The target was the SEP domain of human UBX domain-containing protein 2B.

Target sequence: DVQILLKLWSNGFSLDDGELRPYNEPTNAQFLESVKRGEIPLELQRLVHGGQVNLDMEDHQDQEYI

Starting antibody Fv, numbered sequentially along each chain: VH: QVQLQESGAGLVKPSETLSLTCGVAGGSVSSHAWSWIRQPPGKGLEWIGEINRSGSTNYNPSLKSRVTISVDTSKSQFSLKLSSVTAADTAVYYCARLLRYGSLPLYFDYWGQGTLVTVSS VL: DIQMTQSPSILSASVGDRVTITCRASQSIDYDLAWYQQKPGKAPTLVIYDFFRLRSGVPSRFSGTESGTEFTLTISSLQPDDFATYYCQQHYSRPWTFGQGTKLEIK

Co-folded model of the target and the binder:
């Protein structure tokens, strides 16, 4: 399984060491809607090419992404 | 925020070993995956290899038998050794951070400035 | 090995032009493509990842699209700062491979 950490910030989210993904971008909103439904976003399903994804969340919404 | 700086000899004799070090600042060398990429003068980019957080390595098959990549956490560095060099190994050598989602490698988001290594007698 | 073929090799254009650079993979790479910009004497810098997503700080005039195995980088209104060589890179399977580059010249 591919273990990915989703961090939620006041101004967007990030995946592991990746950069900020702003909430107001439509594909980012779509990503998060999948997560809210308890589903693995299609974007990640495609990246693992039929593998399994374990997506963990951390809430940092009282902080900005630096 | 991560800063990378290549260092090492700029001139290497044929048949000898090319040896480079990449200093890592603004982050932990043990927390990320790292890669070496080279560019012959006037030509494109060639991936040499990578070293993961675990210390495991993957090398370009075209270079595999000649490449060693390693990490020295006490010095906050990772290194490249390329043995038995020829003129074809003359290139600008870049170190870079390999961004990963978990164990899934993606692309190179931070690069050093590059260092030219010339192989000449 | 997955071969990445860019076209054109050299593209000359004027400030304000809309330009496109293409990159074709020798097999399906799903969406596993990144674009880099390299100015003379400098290291490459990541511009687009996941074939379409702009890296933070990259102007909105840059965009990326795909159709099958063909990926396109578009600059909608060319600026002087965009003069550079552009490389695509696949991250579908090792060895990671780059296109041969497209040199964008601005007058």
């Amino acid at each position: 399984d591919v273990q990915i950490l989703l961090k939620l910030w006041s101004n967007g989210f990030s995946l592991d060491d990746g950069e900020l993904r702003p909430y107001n971008e439509p594909t980012n909103a779509q990503f998060l809607e999948s997560v809210k439904r308890g589903e693995i976003p299609l974007e990640l399903q495609r990246l693992v090419h039929g593998g399994q994804v374990n997506l963990d969340m951390e809430d940092h919404q009282d902080q900005e992404y630096i | 925020q991560v800063q990378l700086q290549e260092s090492g000899a700029g001139l290497v004799k044929p048949s000898e070993t090319l040896s480079l070090t990449c200093g890592v600042a603004g982050g932990s060398v043990s927390s990320h995956a790292w890669s070496w990429i080279r560019q012959p003068p006037g030509k494109g980019l060639e991936w040499i290899g990578e070293i993961n957080r675990s210390g495991s390595t993957n090398y370009n098959p075209s270079l595999k038998s000649r490449v060693t990549i390693s990490v020295d956490t006490s010095k906050s560095q990772f290194s490249l050794k390329l043995s038995s060099v020829t003129a074809a190994d003359t290139a600008v050598y870049y170190c870079a951070r390999l961004l990963r989602y978990g164990s899934l490698p993606l692309y190179f988001d931070y690069w050093g400035q590059g260092t030219l290594v010339t192989v000449s007698s | 090995d997955i071969q990445m073929t860019q076209s054109p090799s050299i593209l000359s254009a004027s400030v304000g032009d809309r330009v496109t650079i293409t990159c074709r993979a020798s097999q399906s790479i799903d969406y596993d493509l990144a674009w880099y910009q390299q100015k003379p004497g400098k290291a490459p810098t990541l511009v687009i990842y996941d074939f379409f997503r702009l890296r933070s700080g990259v102007p909105s005039r840059f965009s990326g699209t795909e159709s099958g195995t063909e990926f396109t980088l578009t600059i909608s209104s060319l600026q002087p700062d965009d003069f550079a060589t552009y490389y695509c890179q696949q991250h579908y399977s090792r060895p990671w491979t780059f296109g041969q580059g497209t040199k964008l010249e601005i007058k």

All structures and binding changes here came from a computational model, and none was measured.

Per the model, L to I at heavy position 104 appeared to compromise binding, so the starting design remained the incumbent. In CDR-H3, leucine had rested against target L47, and isoleucine also reached target V2 and V48. However, heavy R97, heavy Y101 and light Y31 lost contact with target D17, I4 and R46 respectively, which may have outweighed the local gain.

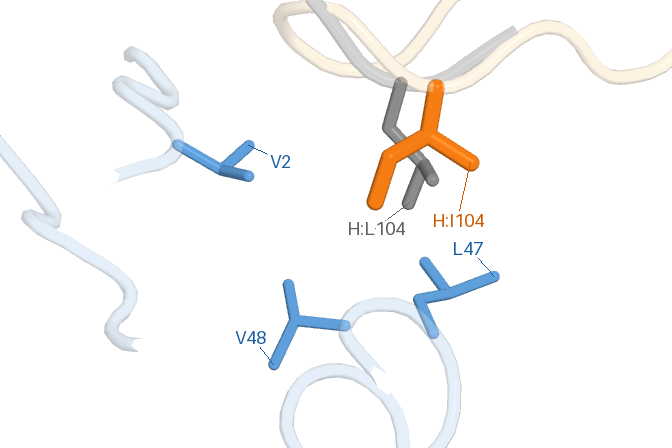
L to I at heavy position 104, with the old side chain in gray, the new one in orange, and target V2, L47 and V48 in blue. In every panel, a dashed line is a polar contact in that particular model; only those that persist from model to model count as bonds in the text.

D to N at light position 30 was tried; predicted binding held steady, and the incumbent stayed. This CDR-L1 residue traded its contact with target H49 for a hydrogen bond to the backbone of target R46. Heavy-chain contacts were both gained and lost, and the negative charge seemed dispensable.

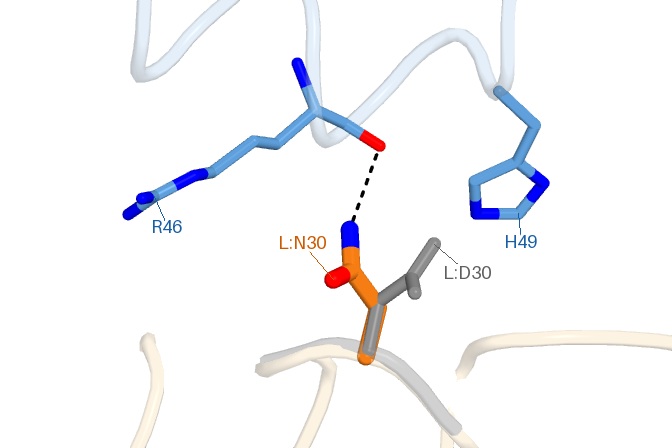
D to N at light position 30, with target R46 and H49.

Relative to the incumbent, the mutant with Y to I at heavy position 101 was predicted to bind far worse and was dropped. The CDR-H3 tyrosine had lain across a hydrophobic patch formed by target I4, L15, L44 and L47. The mutant could not be placed reliably on the target, so its contacts were unknown. A smaller, branched side chain plausibly could not cover the surface that the broad ring had.

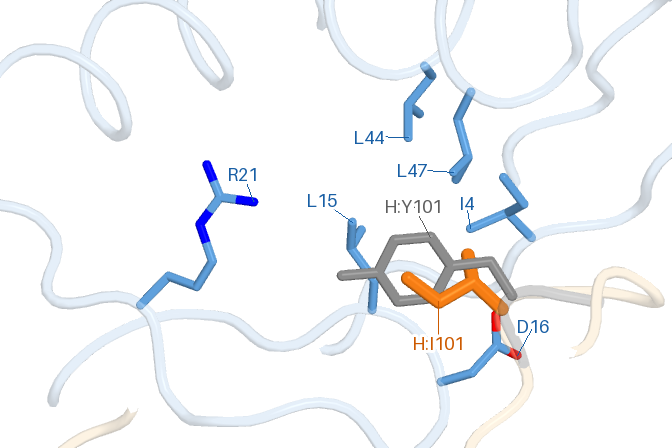
Y to I at heavy position 101, with target I4, L15, L44 and L47.

Compared with the incumbent, the binder carrying D to Y at light position 50 showed a gain in predicted affinity and took its place. The CDR-L2 aspartate had sat close to target E43, another negative charge, whereas tyrosine lay against target E43 and L47. Replacing repulsion with packing on this helix was the likely benefit. Light F51 also reached target E43, light D30 formed a salt bridge with target R46, and heavy L104 met target V2, while heavy L99 left target G18.

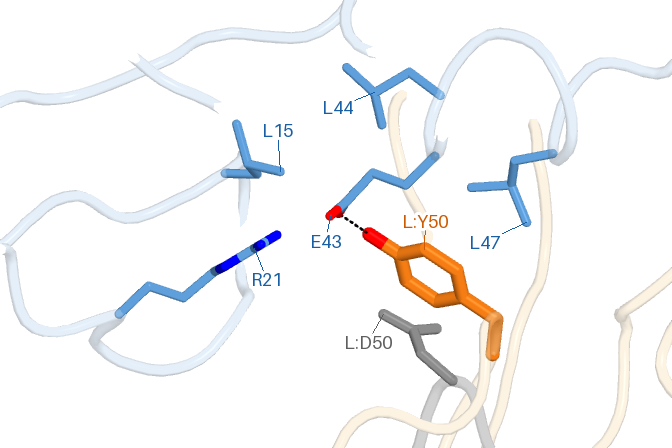
D to Y at light position 50, with target R21, E43, L44 and L47.

By the model's account, Y to K at light position 31 appeared to compromise binding severely, and it was not kept. The CDR-L1 tyrosine had leaned on target R46, but lysine found no stable partner, and the salt bridge from light D30 to that arginine disappeared. An aromatic ring can lie favorably against arginine, whereas a second positive charge was probably repelled.

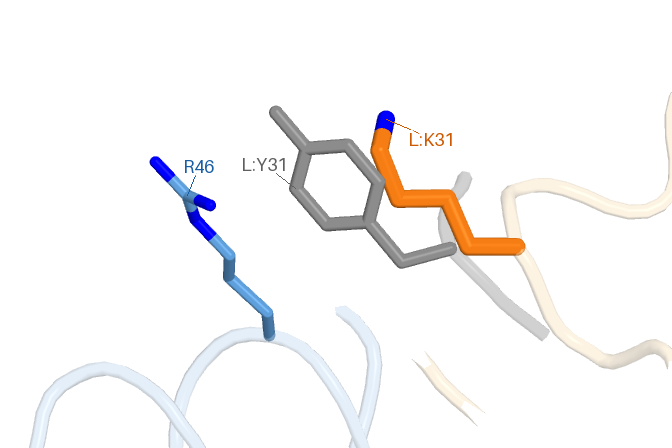
Y to K at light position 31, with target R46.

S to Y at light position 56 was tried; modelled binding rose, and this mutant became the incumbent. Both residues made a hydrogen bond from the CDR-L2 backbone to target E19. Tyrosine added contacts with L20 and P22 in the same target loop, and heavy L99 regained target G18. The contacts alone could not say whether the benefit came from adding the ring or from removing serine.

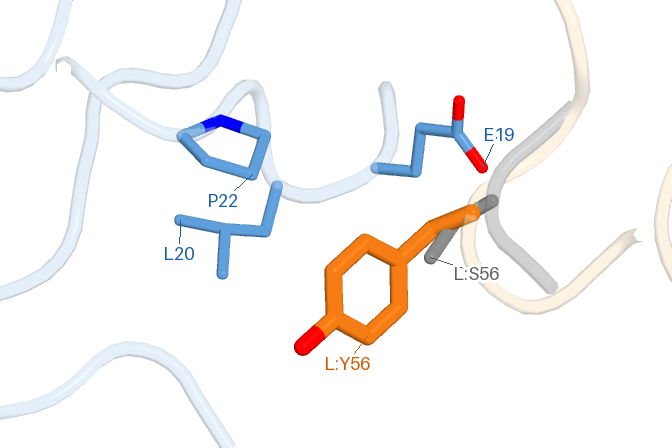
S to Y at light position 56, with target E19, L20 and P22.

Against the incumbent, the mutant with R to T at light position 53 was expected to bind far worse and was discarded. Despite their shared charge, this CDR-L2 arginine had lain along target R21 while hydrogen bonding to target T27 and N28. Threonine only grazed target R21 and E43 and was presumably too short to reach those polar partners. A new salt bridge from heavy R53 to target D17 did not compensate.

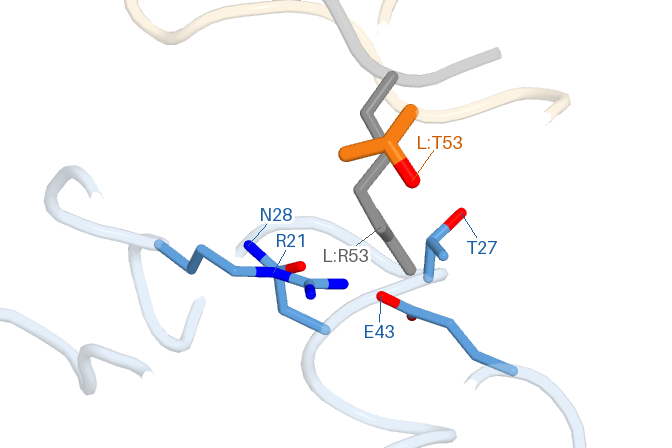
R to T at light position 53, with target R21, T27, N28 and E43.

The binder carrying R to K at heavy position 97 showed about the same computed affinity as the incumbent, which stayed. At the base of CDR-H3, arginine had hydrogen bonded to the backbone of target D17, and lysine formed a salt bridge with that residue instead. Either positive side chain seemed adequate beside this acidic loop.

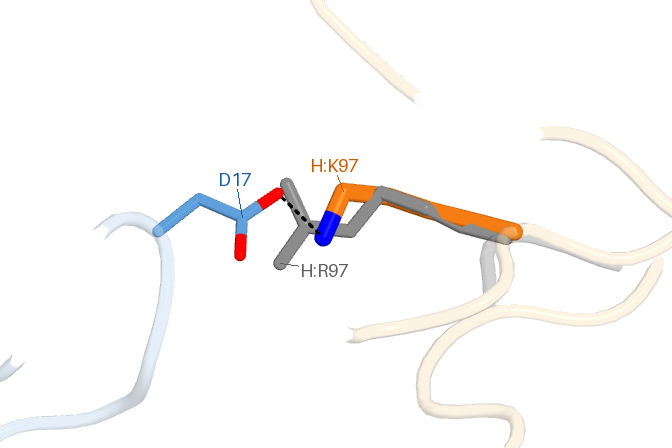
R to K at heavy position 97, with target D17.

Per the model, L to I at heavy position 104, repeated on the current incumbent, appeared to boost binding slightly and was carried forward. Leucine had by now touched target V2, L47 and V48, while isoleucine kept V2 and L47, so the contacts did not explain the gain. The losses elsewhere seen with this mutation earlier did not recur, suggesting that its effect depended on the surrounding sequence.

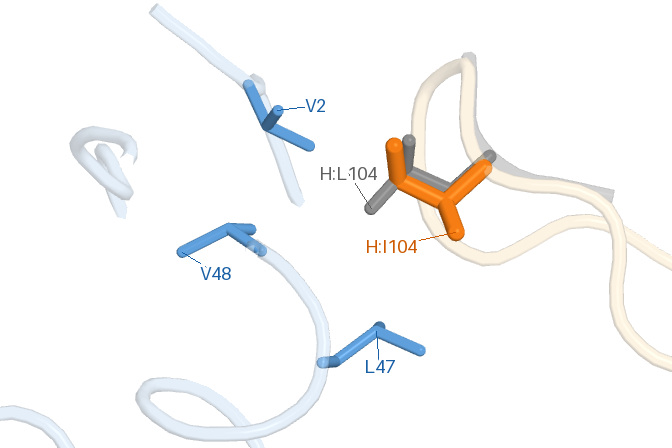
L to I at heavy position 104, with target V2, L47 and V48.

D to W at light position 30 was tried; binding held steady in the model, and aspartate stayed. Tryptophan gave up the salt bridge to target R46 but lay against both that residue and target H49. Light Y31 also gained a hydrogen bond to the arginine. These additions may have offset the lost charge pair.

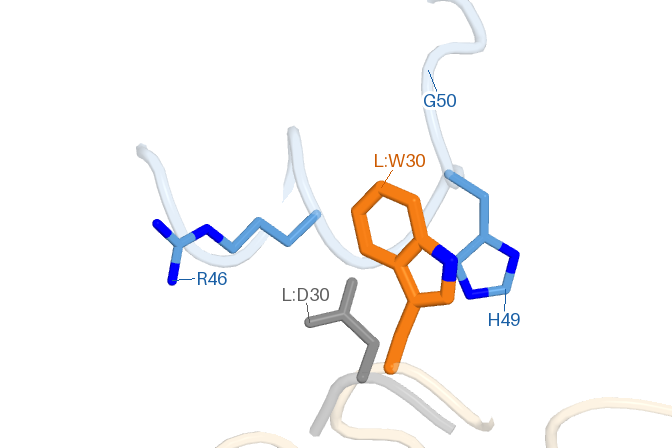
D to W at light position 30, with target R46, H49 and G50.

Relative to the updated incumbent, a repeat of Y to K at light position 31 was predicted to bind far worse and was again dropped. The ring's contact with target R46 gave way to a lysine sitting near that positive charge. This supported repulsion as the cause, and a new contact between light Y50 and the arginine brought no rescue.

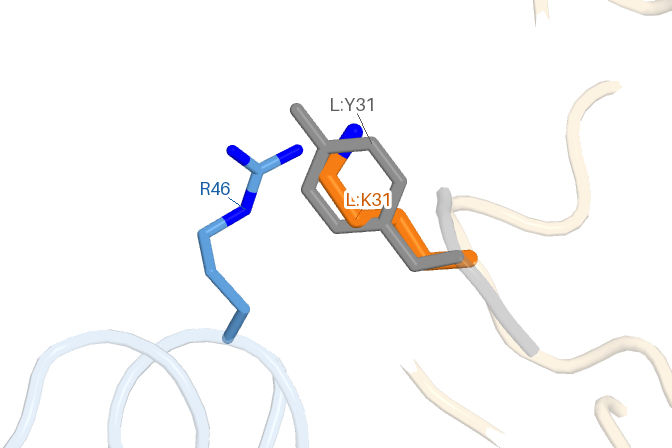
Y to K at light position 31, with target R46.

In comparison to the incumbent, the binder carrying L to N at heavy position 99 showed a loss of predicted affinity and was set aside. The CDR-H3 leucine had rested on target D17 and G18, whereas asparagine hydrogen bonded to the D17 backbone. Light Y49 and Y56 lost their hydrogen bonds to target E19, which now lay near the like charge of heavy D109. The polar replacement may have unsettled the fit along this loop.

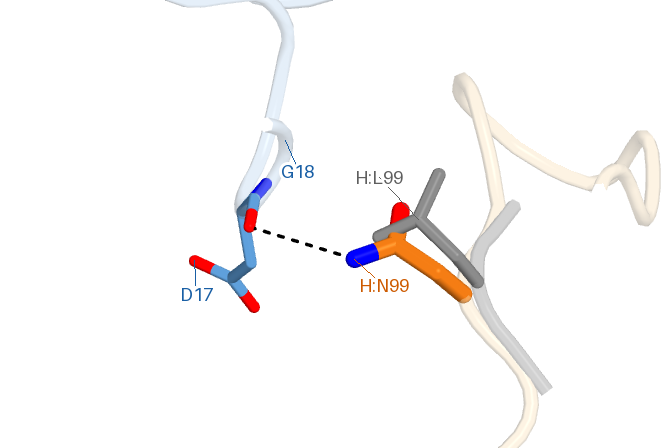
L to N at heavy position 99, with target D17 and G18.

In the prediction, L to Y at heavy position 99 appeared to compromise binding greatly, and the incumbent stood. Tyrosine kept the contacts with target D17 and G18 and added a hydrogen bond to the backbone of target L15. Heavy Y101 also gained contacts with target R21, E43 and L44. These gains did not explain the outcome, though the ring may have been too bulky for the site.

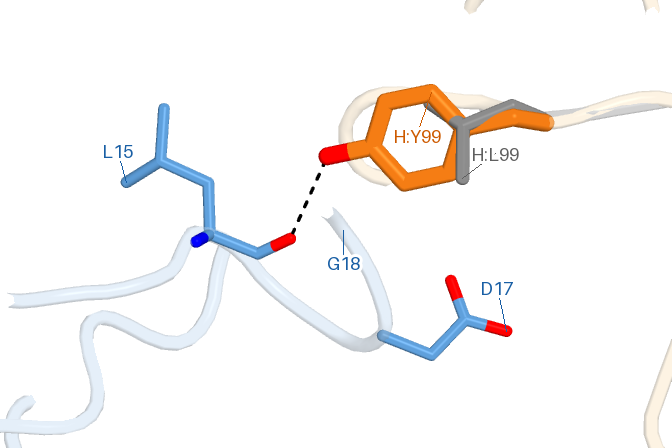
L to Y at heavy position 99, with target L15, D17 and G18.

L to V at heavy position 99 was tried; predicted binding rose, making this mutant the incumbent. Valine touched target D17 but no longer G18. The backbone of neighboring heavy R100 now hydrogen bonded to target D17, including its backbone, and heavy R53 formed a salt bridge with the same aspartate. A compact hydrophobic side chain probably let the target loop settle closer to the CDR-H3 main chain.

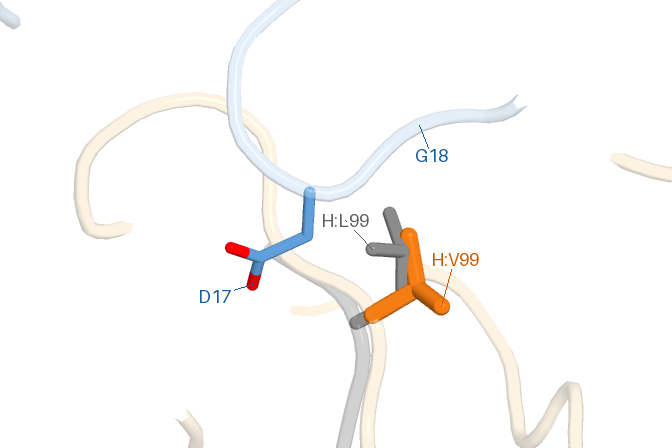
L to V at heavy position 99, with target D17 and G18.

Next to the incumbent, the mutant with Y to A at light position 56 was expected to bind about equally well, and tyrosine stayed. Alanine lost the contacts with target L20 and P22 but kept the backbone hydrogen bond to target E19. The ring therefore seemed dispensable here, leaving its earlier advantage over serine unexplained.

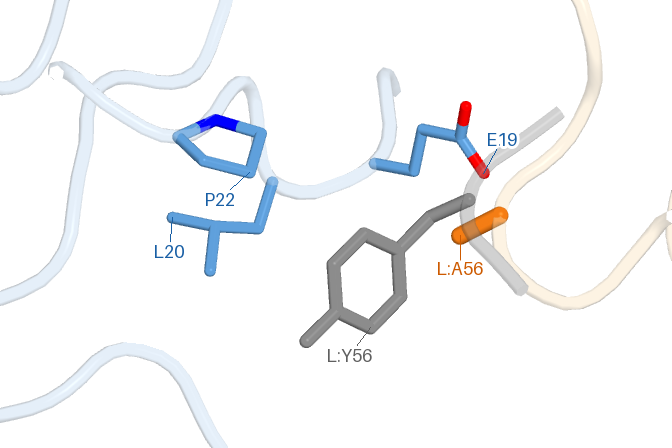
Y to A at light position 56, with target E19, L20 and P22.

The binder carrying H to Y at heavy position 32 showed no clear change in modelled affinity from the incumbent and was not adopted. Both rings rested against target D17 from CDR-H1, and no other contact changed, so they apparently did the same job.

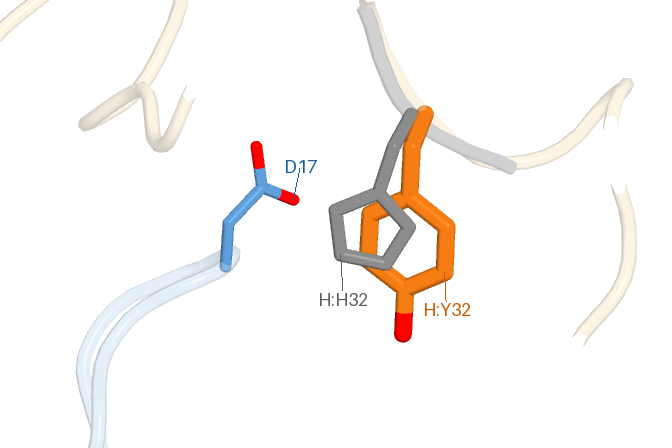
H to Y at heavy position 32, with target D17.

Per the model, Y to E at light position 31 appeared neutral, leaving the incumbent in place. Glutamate still lay against target R46 and added a salt bridge to it, while light D30 and F51 lost contact with target H49 and L42 respectively. Its contrast with lysine suggested that avoiding positive charge mattered more than keeping a ring.

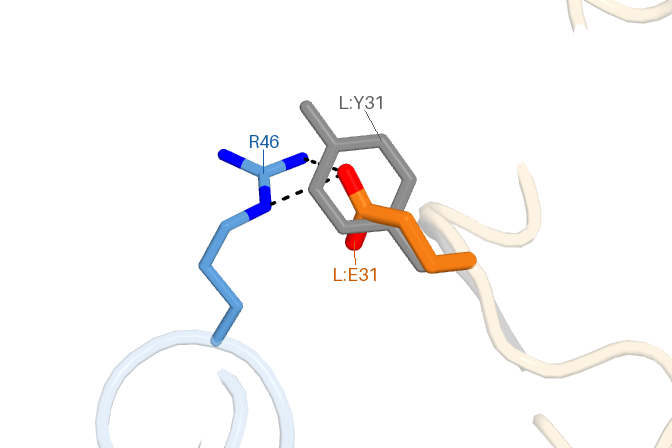
Y to E at light position 31, with target R46.

R to Q at heavy position 53 was tried; computed binding held steady, and arginine stayed. The salt bridge from CDR-H2 to target D17 vanished, and glutamine made no lasting contact. Heavy R100 formed its own salt bridge with that aspartate, which may have covered the loss.

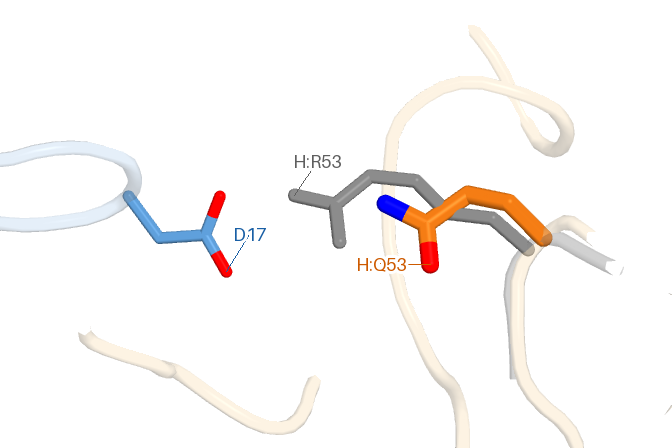
R to Q at heavy position 53, with target D17.

Relative to the incumbent, the reversion of I to L at heavy position 104 was predicted to bind about the same, so isoleucine remained. Leucine kept target V2 and L47 but lost V48, while heavy Y101 regained target I4. The two isomers seemed interchangeable in this background.

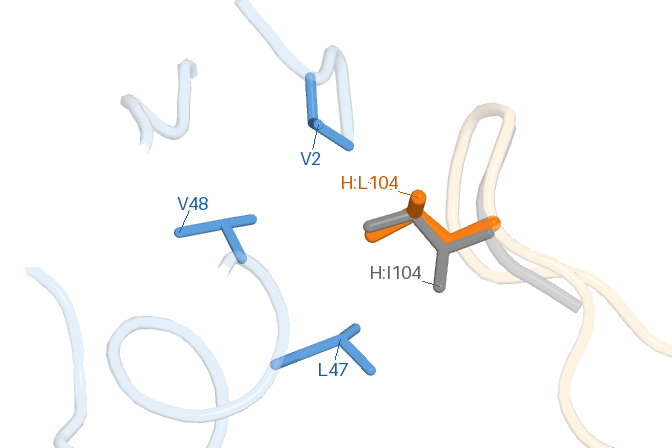
I to L at heavy position 104, with target V2, L47 and V48.

The best design combined D to Y at light position 50, S to Y at light position 56, L to I at heavy position 104 and L to V at heavy position 99. It was predicted to bind far better than the start, with a confidently modelled interface.

Final sequence: VH: QVQLQESGAGLVKPSETLSLTCGVAGGSVSSHAWSWIRQPPGKGLEWIGEINRSGSTNYNPSLKSRVTISVDTSKSQFSLKLSSVTAADTAVYYCARLVRYGSIPLYFDYWGQGTLVTVSS VL: DIQMTQSPSILSASVGDRVTITCRASQSIDYDLAWYQQKPGKAPTLVIYYFFRLRYGVPSRFSGTESGTEFTLTISSLQPDDFATYYCQQHYSRPWTFGQGTKLEIK

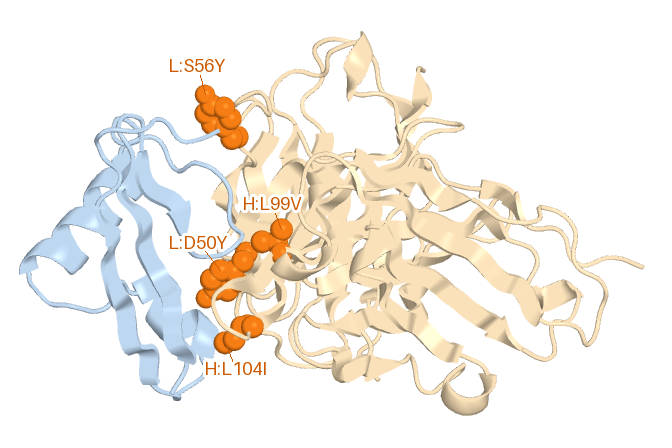
The final complex, with the target in pale blue, the binder in pale orange and side chains that differ from the start as orange spheres.

Overall, the predictions favored tyrosine at heavy position 101 over target L15 and L47, and a long arginine at light position 53 reaching target E25, T27 and N28. They preferred tyrosine to aspartate at light position 50, beside target E43, and a small hydrophobic valine at heavy position 99, against target D17. Light position 31 accepted either tyrosine or glutamate next to target R46. Tyrosine or alanine served at light position 56, while leucine and isoleucine had no consistent order at heavy position 104. Light position 30 and heavy positions 32, 53 and 97 tolerated the mutations tried. The predictions disfavored like charges at light positions 31 and 50, asparagine or a bulky ring at heavy position 99, and the shorter replacements tried at heavy position 101 and light position 53.